Side-chain changes in an antibody against an immunity protein 45 domain

The target is a bacterial immunity protein 45 domain-containing protein, possibly a single domain of it, and the binder is an antibody Fv.

Target sequence: MTSILQPLLELTDDALGHGTVFRFPGVWPHEAMVDLMLFDNPDERHPHGFMVCTGQKAGLILVLLPPESRHPNLRGVRTEWLVSEWAHWIYPECPVGKVRVLRRYPAPIQVEM

Starting design: VH: QVQLQESGPGLVKPSETLSLTCTVSGFSISDHELHWVRQAPGKGLEWLGVIETFGITIYNTPFTSRLTISVDTSKNQFSLKLSSVTAADTAVYYCARENEIAIDHWGQGTLVTVSS VL: EIVLTQSPDFQSVTPKEKVTITCRASQSVNKMLHWYQQKPDQSPKLLIKHASELQSGIPSRFSGSGSGTDFTLTINSLEAEDAATYYCQQTYYDTYTFGQGTKLEIK

Folding the sequences together gives this model.
């Protein structure tokens, strides 16, 4: 089963869960591409967050999301909330139309230095 | 010097496929998102679609069934194919480069006329 | 679908005067709104990106402002060479859209 990079705006999923990767172009002079991973947080005030996966800030928390981001019935973040609040909460320098999603972390690839 | 140049037939018969190539210089097509935009005579600009650096294509809604955008990185070229054309597809066609989330360079444009 | 509505459609103006063109988006596009100039029989040229950033090589008499849904292009002290059609464009969503255009003529 292959992990397929898809536009966020074309997803039909009502919720997106932990481990989902969000890929988009960074703002010059920053990294050319940025990956964020959605994670679950056991804090009701901030039930989800985004962690940076790429570049010098890899491993740092970018943002903790408010409770209204949580889907009421499914495990994860409401897709429609994420789309509507992208610029306010996640990464205003990148338009939401540029955001691409991998539902699963891709298989490891050989890293070159 | 960033340059884009459209090429292809200026006359296409109804129901056939319009096919254009954009040849670029001064940058690598693998580093930028590449667009097609058209303009019917006397009308405004109409965005057709984009091919992104990871190969994802996004097409404007009216064209999703007829439009194909592709790249040939070895030739530093990208192309447009629009199938089942009618007179409504008569327009000047532009290829364009995106940089920093805006189209910063446009080709010269080429008029394509759809006529019997 | 995001619709960009420009105002006015057409304006005849006197050299040296200030010109204001507006663009209204049907939904918020944040700051991802750009302005292009197209002179007769020429390709469009980027003037302003990201609502207010002047593109390299564009005269400082051009400026842009706005965020969200309401945007303005301003030409301070209009010159004869500024006779053209001006388009706004949004790049916030997957499908890009242009406004219908505003044609400026010089008296």
């Amino acid at each position: 089963m292959t992990s397929i990079l898809q536009p966020l705006l074309e997803l039909t999923d009502d919720a997106l869960g932990h481990g989902t990767v969000f890929r988009f172009p960074g703002v010059w002079p920053h990294e050319a591409m940025v990956d964020l991973m959605l994670f679950d947080n056991p804090d009701e005030r901030h039930p989800h967050g985004f962690m940076v996966c790429t570049g010098q800030k890899a491993g740092l928390i970018l943002v903790l999301l408010p409770p209204e981001s949580r889907h009421p019935n499914l495990r994860g973040v409401r897709t429609e909330w994420l789309v509507s609040e992208w610029a306010h909460w996640i990464y205003p320098e990148c338009p939401v139309g540029k955001v691409r999603v991998l539902r699963r972390y891709p298989a490891p690839i050989q890293v070159e230095m | 010097q960033v340059q884009l140049q459209e090429s292809g037939p200026g006359l296409v018969k109804p129901s056939e496929t319009l096919s254009l190539t954009c040849t670029v210089s001064g940058f690598s097509i693998s580093d930028h998102e590449l667009h097609w935009v058209r303009q019917a005579p006397g009308k405004g600009l109409e965005w057709l679609g984009v091919i992104e650096t990871f190969g994802i294509t996004i097409y404007n809604t009216p064209f999703t069934s007829r439009l194909t955008i592709s790249v040939d990185t070895s030739k530093n070229q990208f192309s447009l194919k629009l199938s089942s054309v009618t007179a409504a597809d008569t327009a000047v066609y532009y290829c364009a480069r995106e940089n920093e989330i805006a189209i910063d360079h446009w080709g010269q444009g080429t008029l394509v006329t759809v006529s019997s | 679908e995001i619709v960009l509505t420009q105002s006015p459609d057409f304006q005849s103006v006197t050299p040296k005067e200030k010109v204001t063109i507006t663009c209204r988006a049907s939904q918020s596009v944040n700051k991802m709104l750009h302005w292009y100039q197209q002179k007769p029989d020429q390709s469009p040229k980027l003037l302003i990106k990201h609502a207010s950033e002047l593109q390299s090589g564009i005269p400082s008499r051009f400026s842009g402002s706005g965020s969200g849904t309401d945007f303005t292009l301003t030409i301070n002290s209009l010159e004869a060479e500024d006779a053209a059609t001006y388009y706004c464009q949004q790049t916030y969503y997957d499908t890009y859209t242009f406004g219908q255009g505003t044609k400026l003529e010089i008296k």

The target's site joins an N-terminal stretch (Leu5, Pro7, Leu9 and Glu10) to the loop and helix running from Pro92 to Lys98. Helical Ala87 and the strand residues Arg23, Met33 and Arg100 also belong to it. Numbering is sequential along each chain and follows no antibody scheme. All structures and outcomes here are computed predictions, and none has been measured.

Will the target be bound less tightly after heavy-chain I58V+E98L is made in the starting design?

Prediction: Yes, less tightly, so the start remains the running best. Heavy-chain Glu98 in CDR-H3 forms a salt bridge with target Lys98, while heavy-chain Ile58 in CDR-H2 only grazes target Pro7, Glu10 and Arg100. The variant cannot be placed reliably on the target. Losing the charge pair is the likelier cause, but the two changes are not separated.

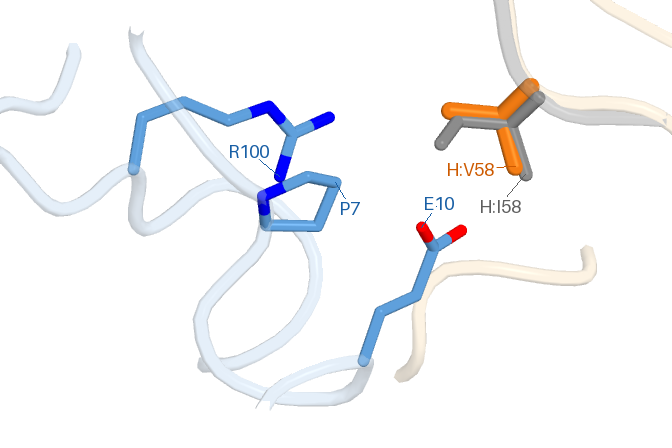
Heavy-chain I58V near target Pro7, Glu10 and Arg100, with the old side chain gray, the new one orange and target residues blue. Only one of the repeated predictions is pictured each time, with dashes for its possible hydrogen bonds; some don't hold up in repeat predictions, and the text doesn't count them.

How does heavy-chain E52Q rate as a change to binding?

Prediction: Very harmful, most likely. Heavy-chain Glu52 in CDR-H2 makes a salt bridge with target Arg100, and with glutamine there is no dependable model of the complex. Glutamine has nearly the same size and can still form hydrogen bonds, which suggests that the negative charge itself matters.

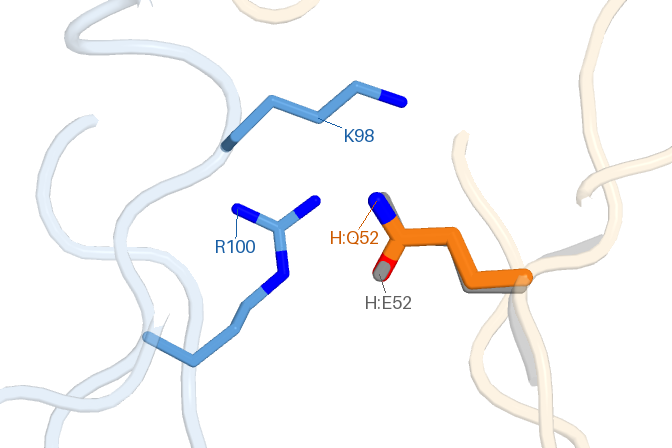
Heavy-chain E52Q, laid onto the earlier design's pose, with target Lys98 and Arg100.

What is the net effect on binding when the running best takes light-chain D94I?

Prediction: A large net loss. Light-chain Asp94 in CDR-L3 rests against target Leu9 and pairs with target Arg100, although it lies near the like charge of target Glu10. Isoleucine's contacts are uncertain. Any relief from repulsion seems outweighed by putting a branched, nonpolar group among charged neighbours.

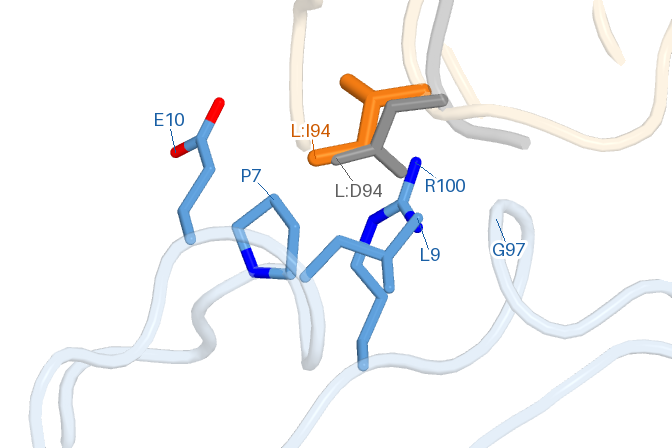
Light-chain D94I with target Leu9, Glu10 and Arg100.

Will the target be held less tightly after light-chain D94E?

Prediction: Yes, less tightly. Glutamate keeps the charge that aspartate offers target Arg100 but carries it one methylene farther out. No trustworthy structure shows where it lands. Charge alone appears insufficient, and aspartate's short reach may be part of its fit.

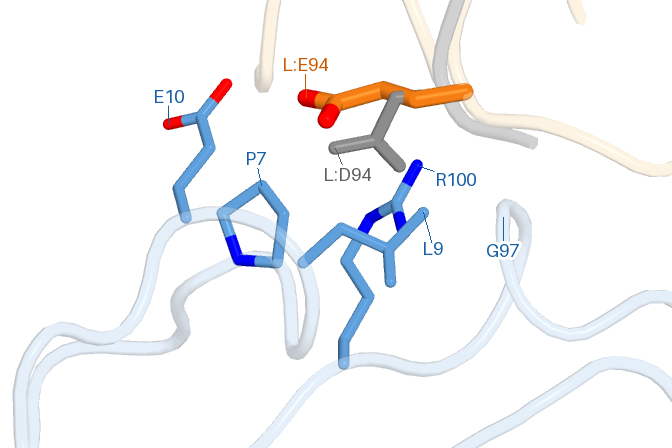
Light-chain D94E with target Leu9, Glu10 and Arg100.

How should light-chain D94P be rated for binding?

Prediction: Harmful, most likely. Proline cannot reproduce aspartate's salt bridge with target Arg100, and its ring restricts the backbone of CDR-L3. Either lost polarity or altered loop shape could contribute, but the modelled complex is too uncertain to say.

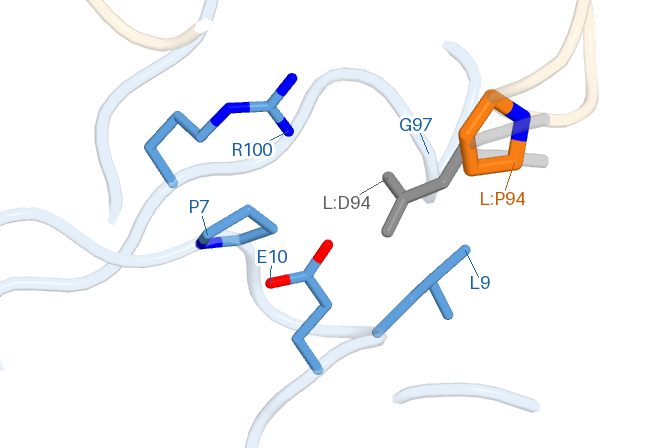
Light-chain D94P with target Leu9, Gly97 and Arg100.

What is the net effect on binding of heavy-chain E100K?

Prediction: A net loss. Heavy-chain Glu100 in CDR-H3 only brushes target Trp28, and the lysine variant has no settled placement, so contacts do not explain the result. One possibility is that a positive charge is unwelcome in a loop facing target Lys98.

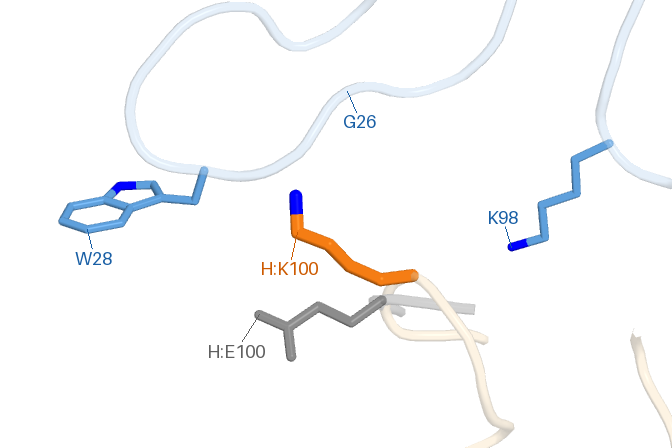
Heavy-chain E100K with target Gly26, Trp28 and Lys98.

Will the target be bound less tightly after light-chain D94Y?

Prediction: Yes, less tightly. Tyrosine puts a large, neutral ring where aspartate meets target Leu9 and Arg100, and its own contacts cannot be assigned. Together with isoleucine, glutamate and proline, it suggests that this position prefers a side chain both short and polar.

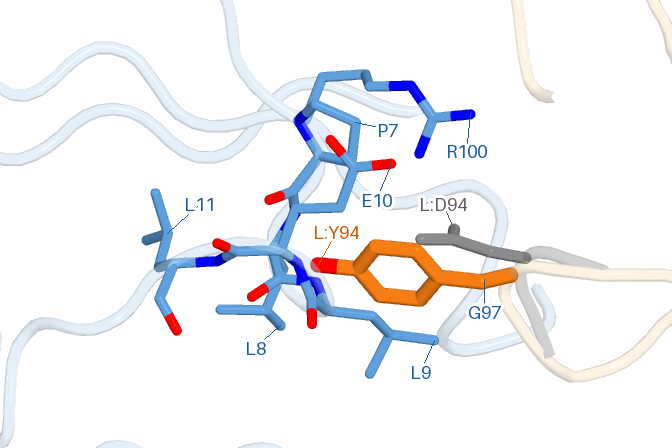
Light-chain D94Y, laid onto the earlier design's pose, with target Leu9, Glu10 and Arg100.

How does light-chain T95R rate as a change to binding?

Prediction: Beneficial, most likely. Light-chain Thr95 in CDR-L3 has no lasting contact with the target, whereas arginine forms a salt bridge with target Glu10. Its long, positive side chain may also soften the repulsion between that glutamate and light-chain Asp94. This variant becomes the running best.

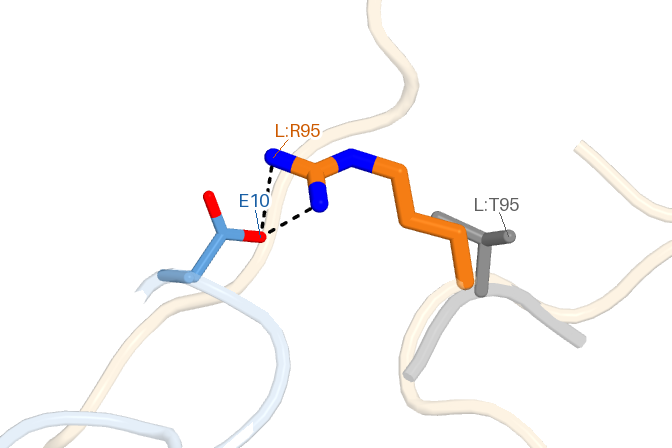
Light-chain T95R with target Glu10.

What is the net effect on binding when the running best takes heavy-chain E33D+F54W?

Prediction: A net gain. In CDR-H1, heavy-chain Asp33 keeps the glutamate's salt bridge with target Lys98. In CDR-H2, heavy-chain Trp54 lies against target Met33, as phenylalanine does in the running best. Elsewhere, heavy-chain Ile58 loses contact with target Pro7. A less flexible acid or a broader ring might help, but neither change can be credited alone. Both are carried forward.

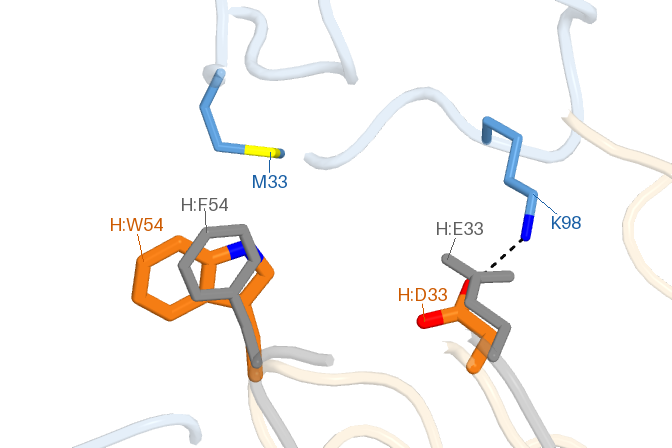
Heavy-chain E33D+F54W with target Met33 and Lys98.

Will the target be held less tightly after light-chain M32F?

Prediction: No, more tightly. Light-chain Met32 in CDR-L1 touches target Pro95, and phenylalanine covers both target Cys94 and Pro95. Aromatic rings often stack well on proline, so a flat, rigid face plausibly suits this loop better than flexible methionine. The change joins the running best.

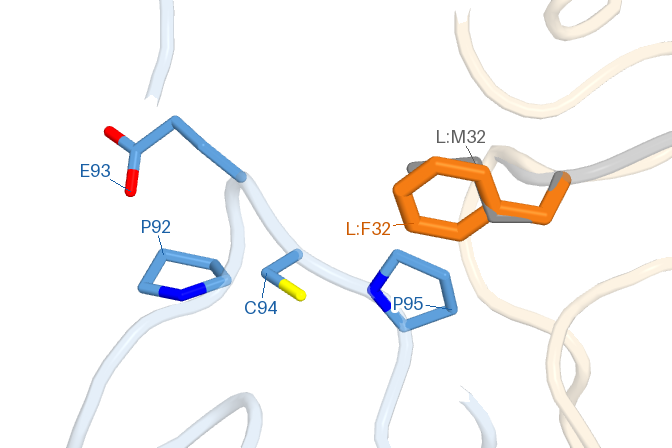
Light-chain M32F with target Pro92, Glu93, Cys94 and Pro95.

How should heavy-chain E98W be rated for binding?

Prediction: Harmful, most likely. Tryptophan leans on target Lys98 but cannot replace glutamate's salt bridge. Heavy-chain Ile101 also loses its contacts with target Pro95 and Lys98, and light-chain Tyr96 loses its hydrogen bond to that lysine. As with the earlier variant containing leucine here, the missing charge probably matters, and the bulky ring seems to disturb its neighbours too.

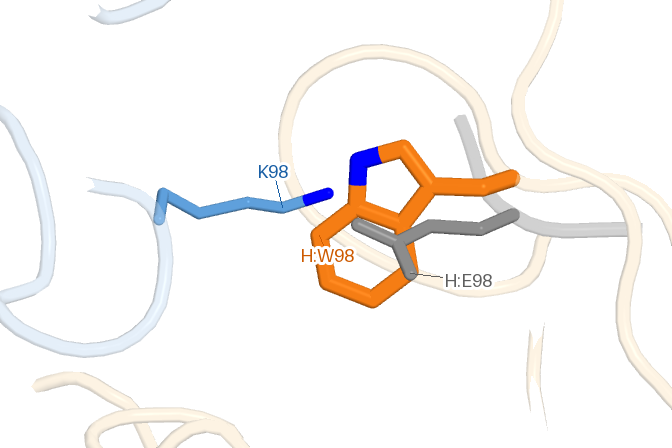
Heavy-chain E98W with target Lys98.

What is the net effect on binding of light-chain Y92L?

Prediction: A net loss. Light-chain Tyr92 in CDR-L3 spans target Ala87, Pro95 and Val96, and its backbone forms hydrogen bonds with the backbone of target Val96 and Gly97. Leucine gives up the Ala87 contact and the Val96 hydrogen bond. The longer aromatic side chain may both cover the patch and hold the two backbones in register.

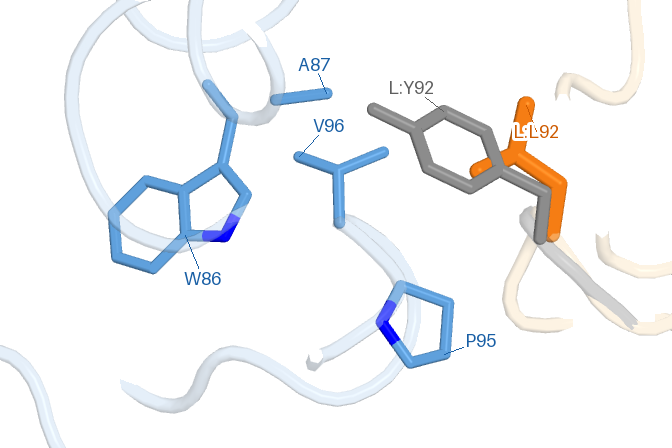
Light-chain Y92L with target Trp86, Ala87, Pro95 and Val96.

Will the target be bound less tightly after heavy-chain E52Y + light-chain F32L?

Prediction: Yes, far less tightly. Tyrosine removes the acid that pairs with target Arg100, and leucine removes the ring lying over target Cys94 and Pro95. No reliable arrangement of the complex emerges. Earlier variants suggest that both features are useful, but their shares in this loss are unknown.

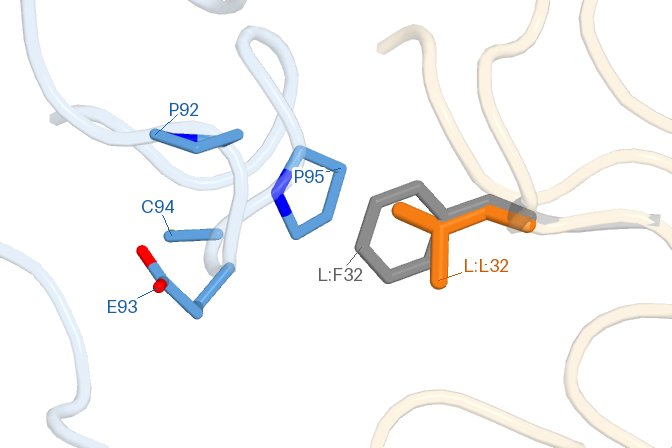
Light-chain F32L, laid onto the earlier design's pose, with target Cys94 and Pro95.

How does heavy-chain I56L rate as a change to binding?

Prediction: Harmful, most likely. Heavy-chain Ile56 in CDR-H2 nestles against target Leu5, Pro7 and Arg100. Leucine keeps the latter two but misses Leu5. Since these side chains are isomers, the position of the branch probably decides the fit.

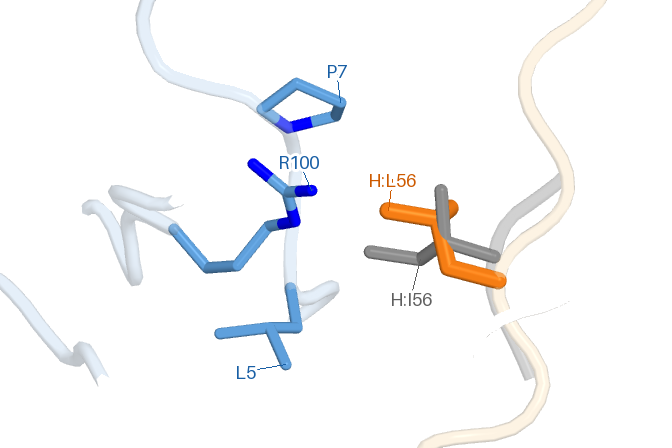
Heavy-chain I56L with target Leu5, Pro7 and Arg100.

What is the net effect on binding when the running best takes heavy-chain I56W?

Prediction: A net loss. Despite its size, tryptophan retains only target Pro7 among isoleucine's partners, losing target Leu5 and Arg100. Like the leucine result, this suggests that shape counts for more here than hydrophobic bulk.

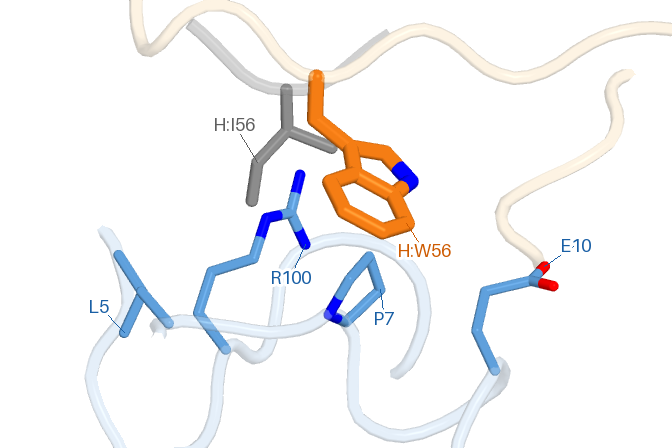
Heavy-chain I56W with target Leu5, Pro7, Glu10 and Arg100.

Will the target be held less tightly after light-chain D94L?

Prediction: Yes, far less tightly. In the running best, light-chain Asp94 sits against target Leu9 and Gly97, still near target Glu10 but no longer paired with target Arg100. Leucine instead meets target Pro7, Leu9 and Glu10, and light-chain Tyr93 loses its contact with target Leu9. Aspartate's value therefore seems to go beyond the original salt bridge, perhaps because a short, polar side chain lets CDR-L3 seat properly.

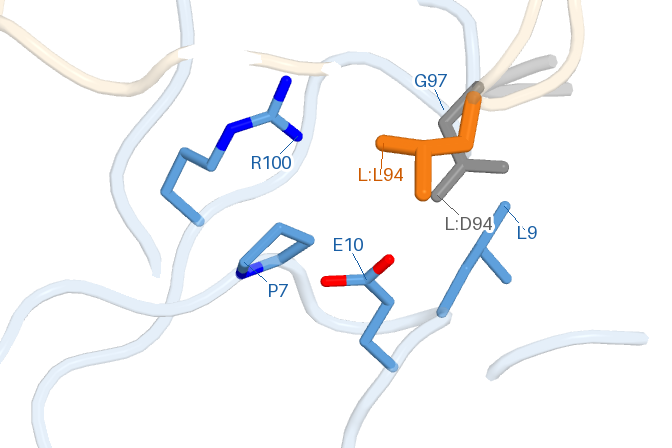
Light-chain D94L with target Pro7, Leu9, Glu10 and Gly97.

How should heavy-chain G55E be rated for binding?

Prediction: Neutral, most likely. Neither glycine nor glutamate at this CDR-H2 position makes a persistent contact with the target. An added acid apparently offers little without a partner, and the running best keeps glycine.

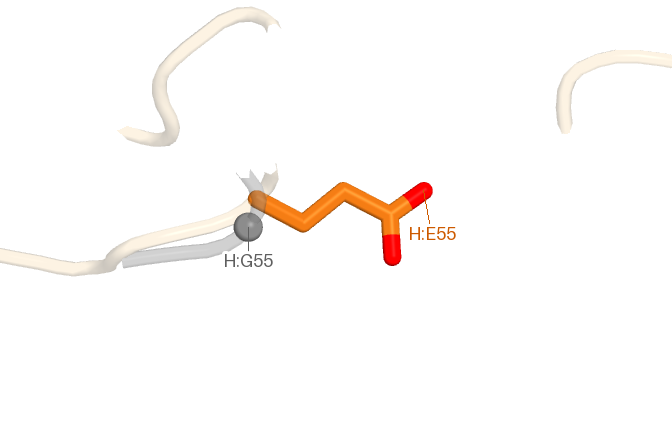
Heavy-chain G55E, with no target residue close enough to be drawn.

What is the net effect on binding of heavy-chain E52S + light-chain Y92F?

Prediction: A large net loss. Serine cannot form the salt bridge with target Arg100, while phenylalanine removes only the hydroxyl from the ring that meets target Ala87, Pro95 and Val96. The new contacts cannot be established. Every variant lacking heavy-chain Glu52 fares far worse, making serine the likelier cause, but Y92F is not tested alone.

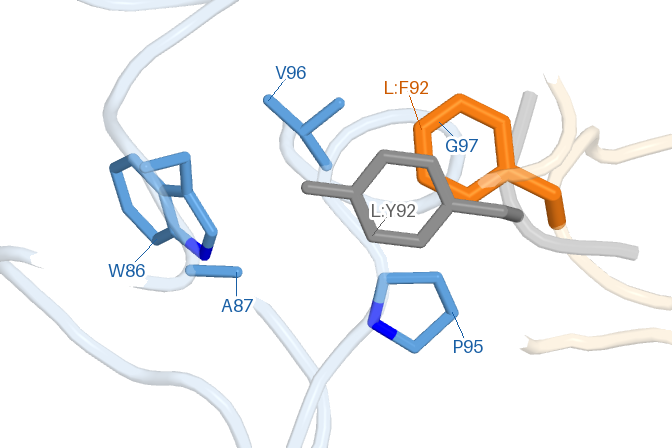
Light-chain Y92F with target Ala87, Pro95, Val96 and Gly97.

The best design overall carries heavy-chain E33D+F54W and light-chain M32F+T95R. It is predicted to bind far better than the start, with moderate confidence in the modelled interface.

Final design: VH: QVQLQESGPGLVKPSETLSLTCTVSGFSISDHDLHWVRQAPGKGLEWLGVIETWGITIYNTPFTSRLTISVDTSKNQFSLKLSSVTAADTAVYYCARENEIAIDHWGQGTLVTVSS VL: EIVLTQSPDFQSVTPKEKVTITCRASQSVNKFLHWYQQKPDQSPKLLIKHASELQSGIPSRFSGSGSGTDFTLTINSLEAEDAATYYCQQTYYDRYTFGQGTKLEIK

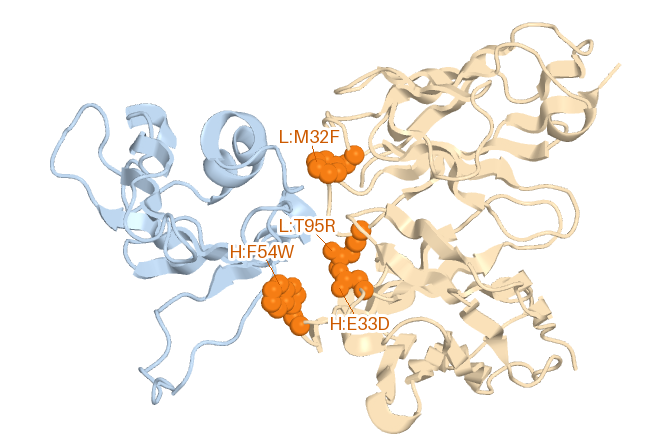
The whole final complex, with the target pale blue, the binder pale orange and side chains that differ from the start as orange spheres.

The predictions favor a binder that gives the site's charges oppositely charged partners. Heavy-chain Asp33 and Glu98 pair with target Lys98, supported by a hydrogen bond from light-chain Tyr96 and packing from heavy-chain Ile101. Heavy-chain Glu52 pairs with target Arg100, and light-chain Arg95 with target Glu10.

Around these pairs, they favor well-fitted hydrophobic surfaces. Light-chain Phe32 and Tyr92 bring aromatic rings to target Pro95, and light-chain Tyr93 covers target Leu9 and Val96. In the final model, heavy-chain Trp54 reaches target Leu5, Arg23, Met33 and Arg100, though it is tested only together with heavy-chain Asp33. Heavy-chain position 56 does best with beta-branched isoleucine, and light-chain position 94 with short, polar aspartate.

The predictions argue against removing the acids at heavy-chain positions 52 and 98, reversing the charge at heavy-chain position 100, or replacing light-chain Tyr92 with leucine. They also disfavor longer or more hydrophobic residues at light-chain position 94, and added bulk or shifted branching at heavy-chain position 56.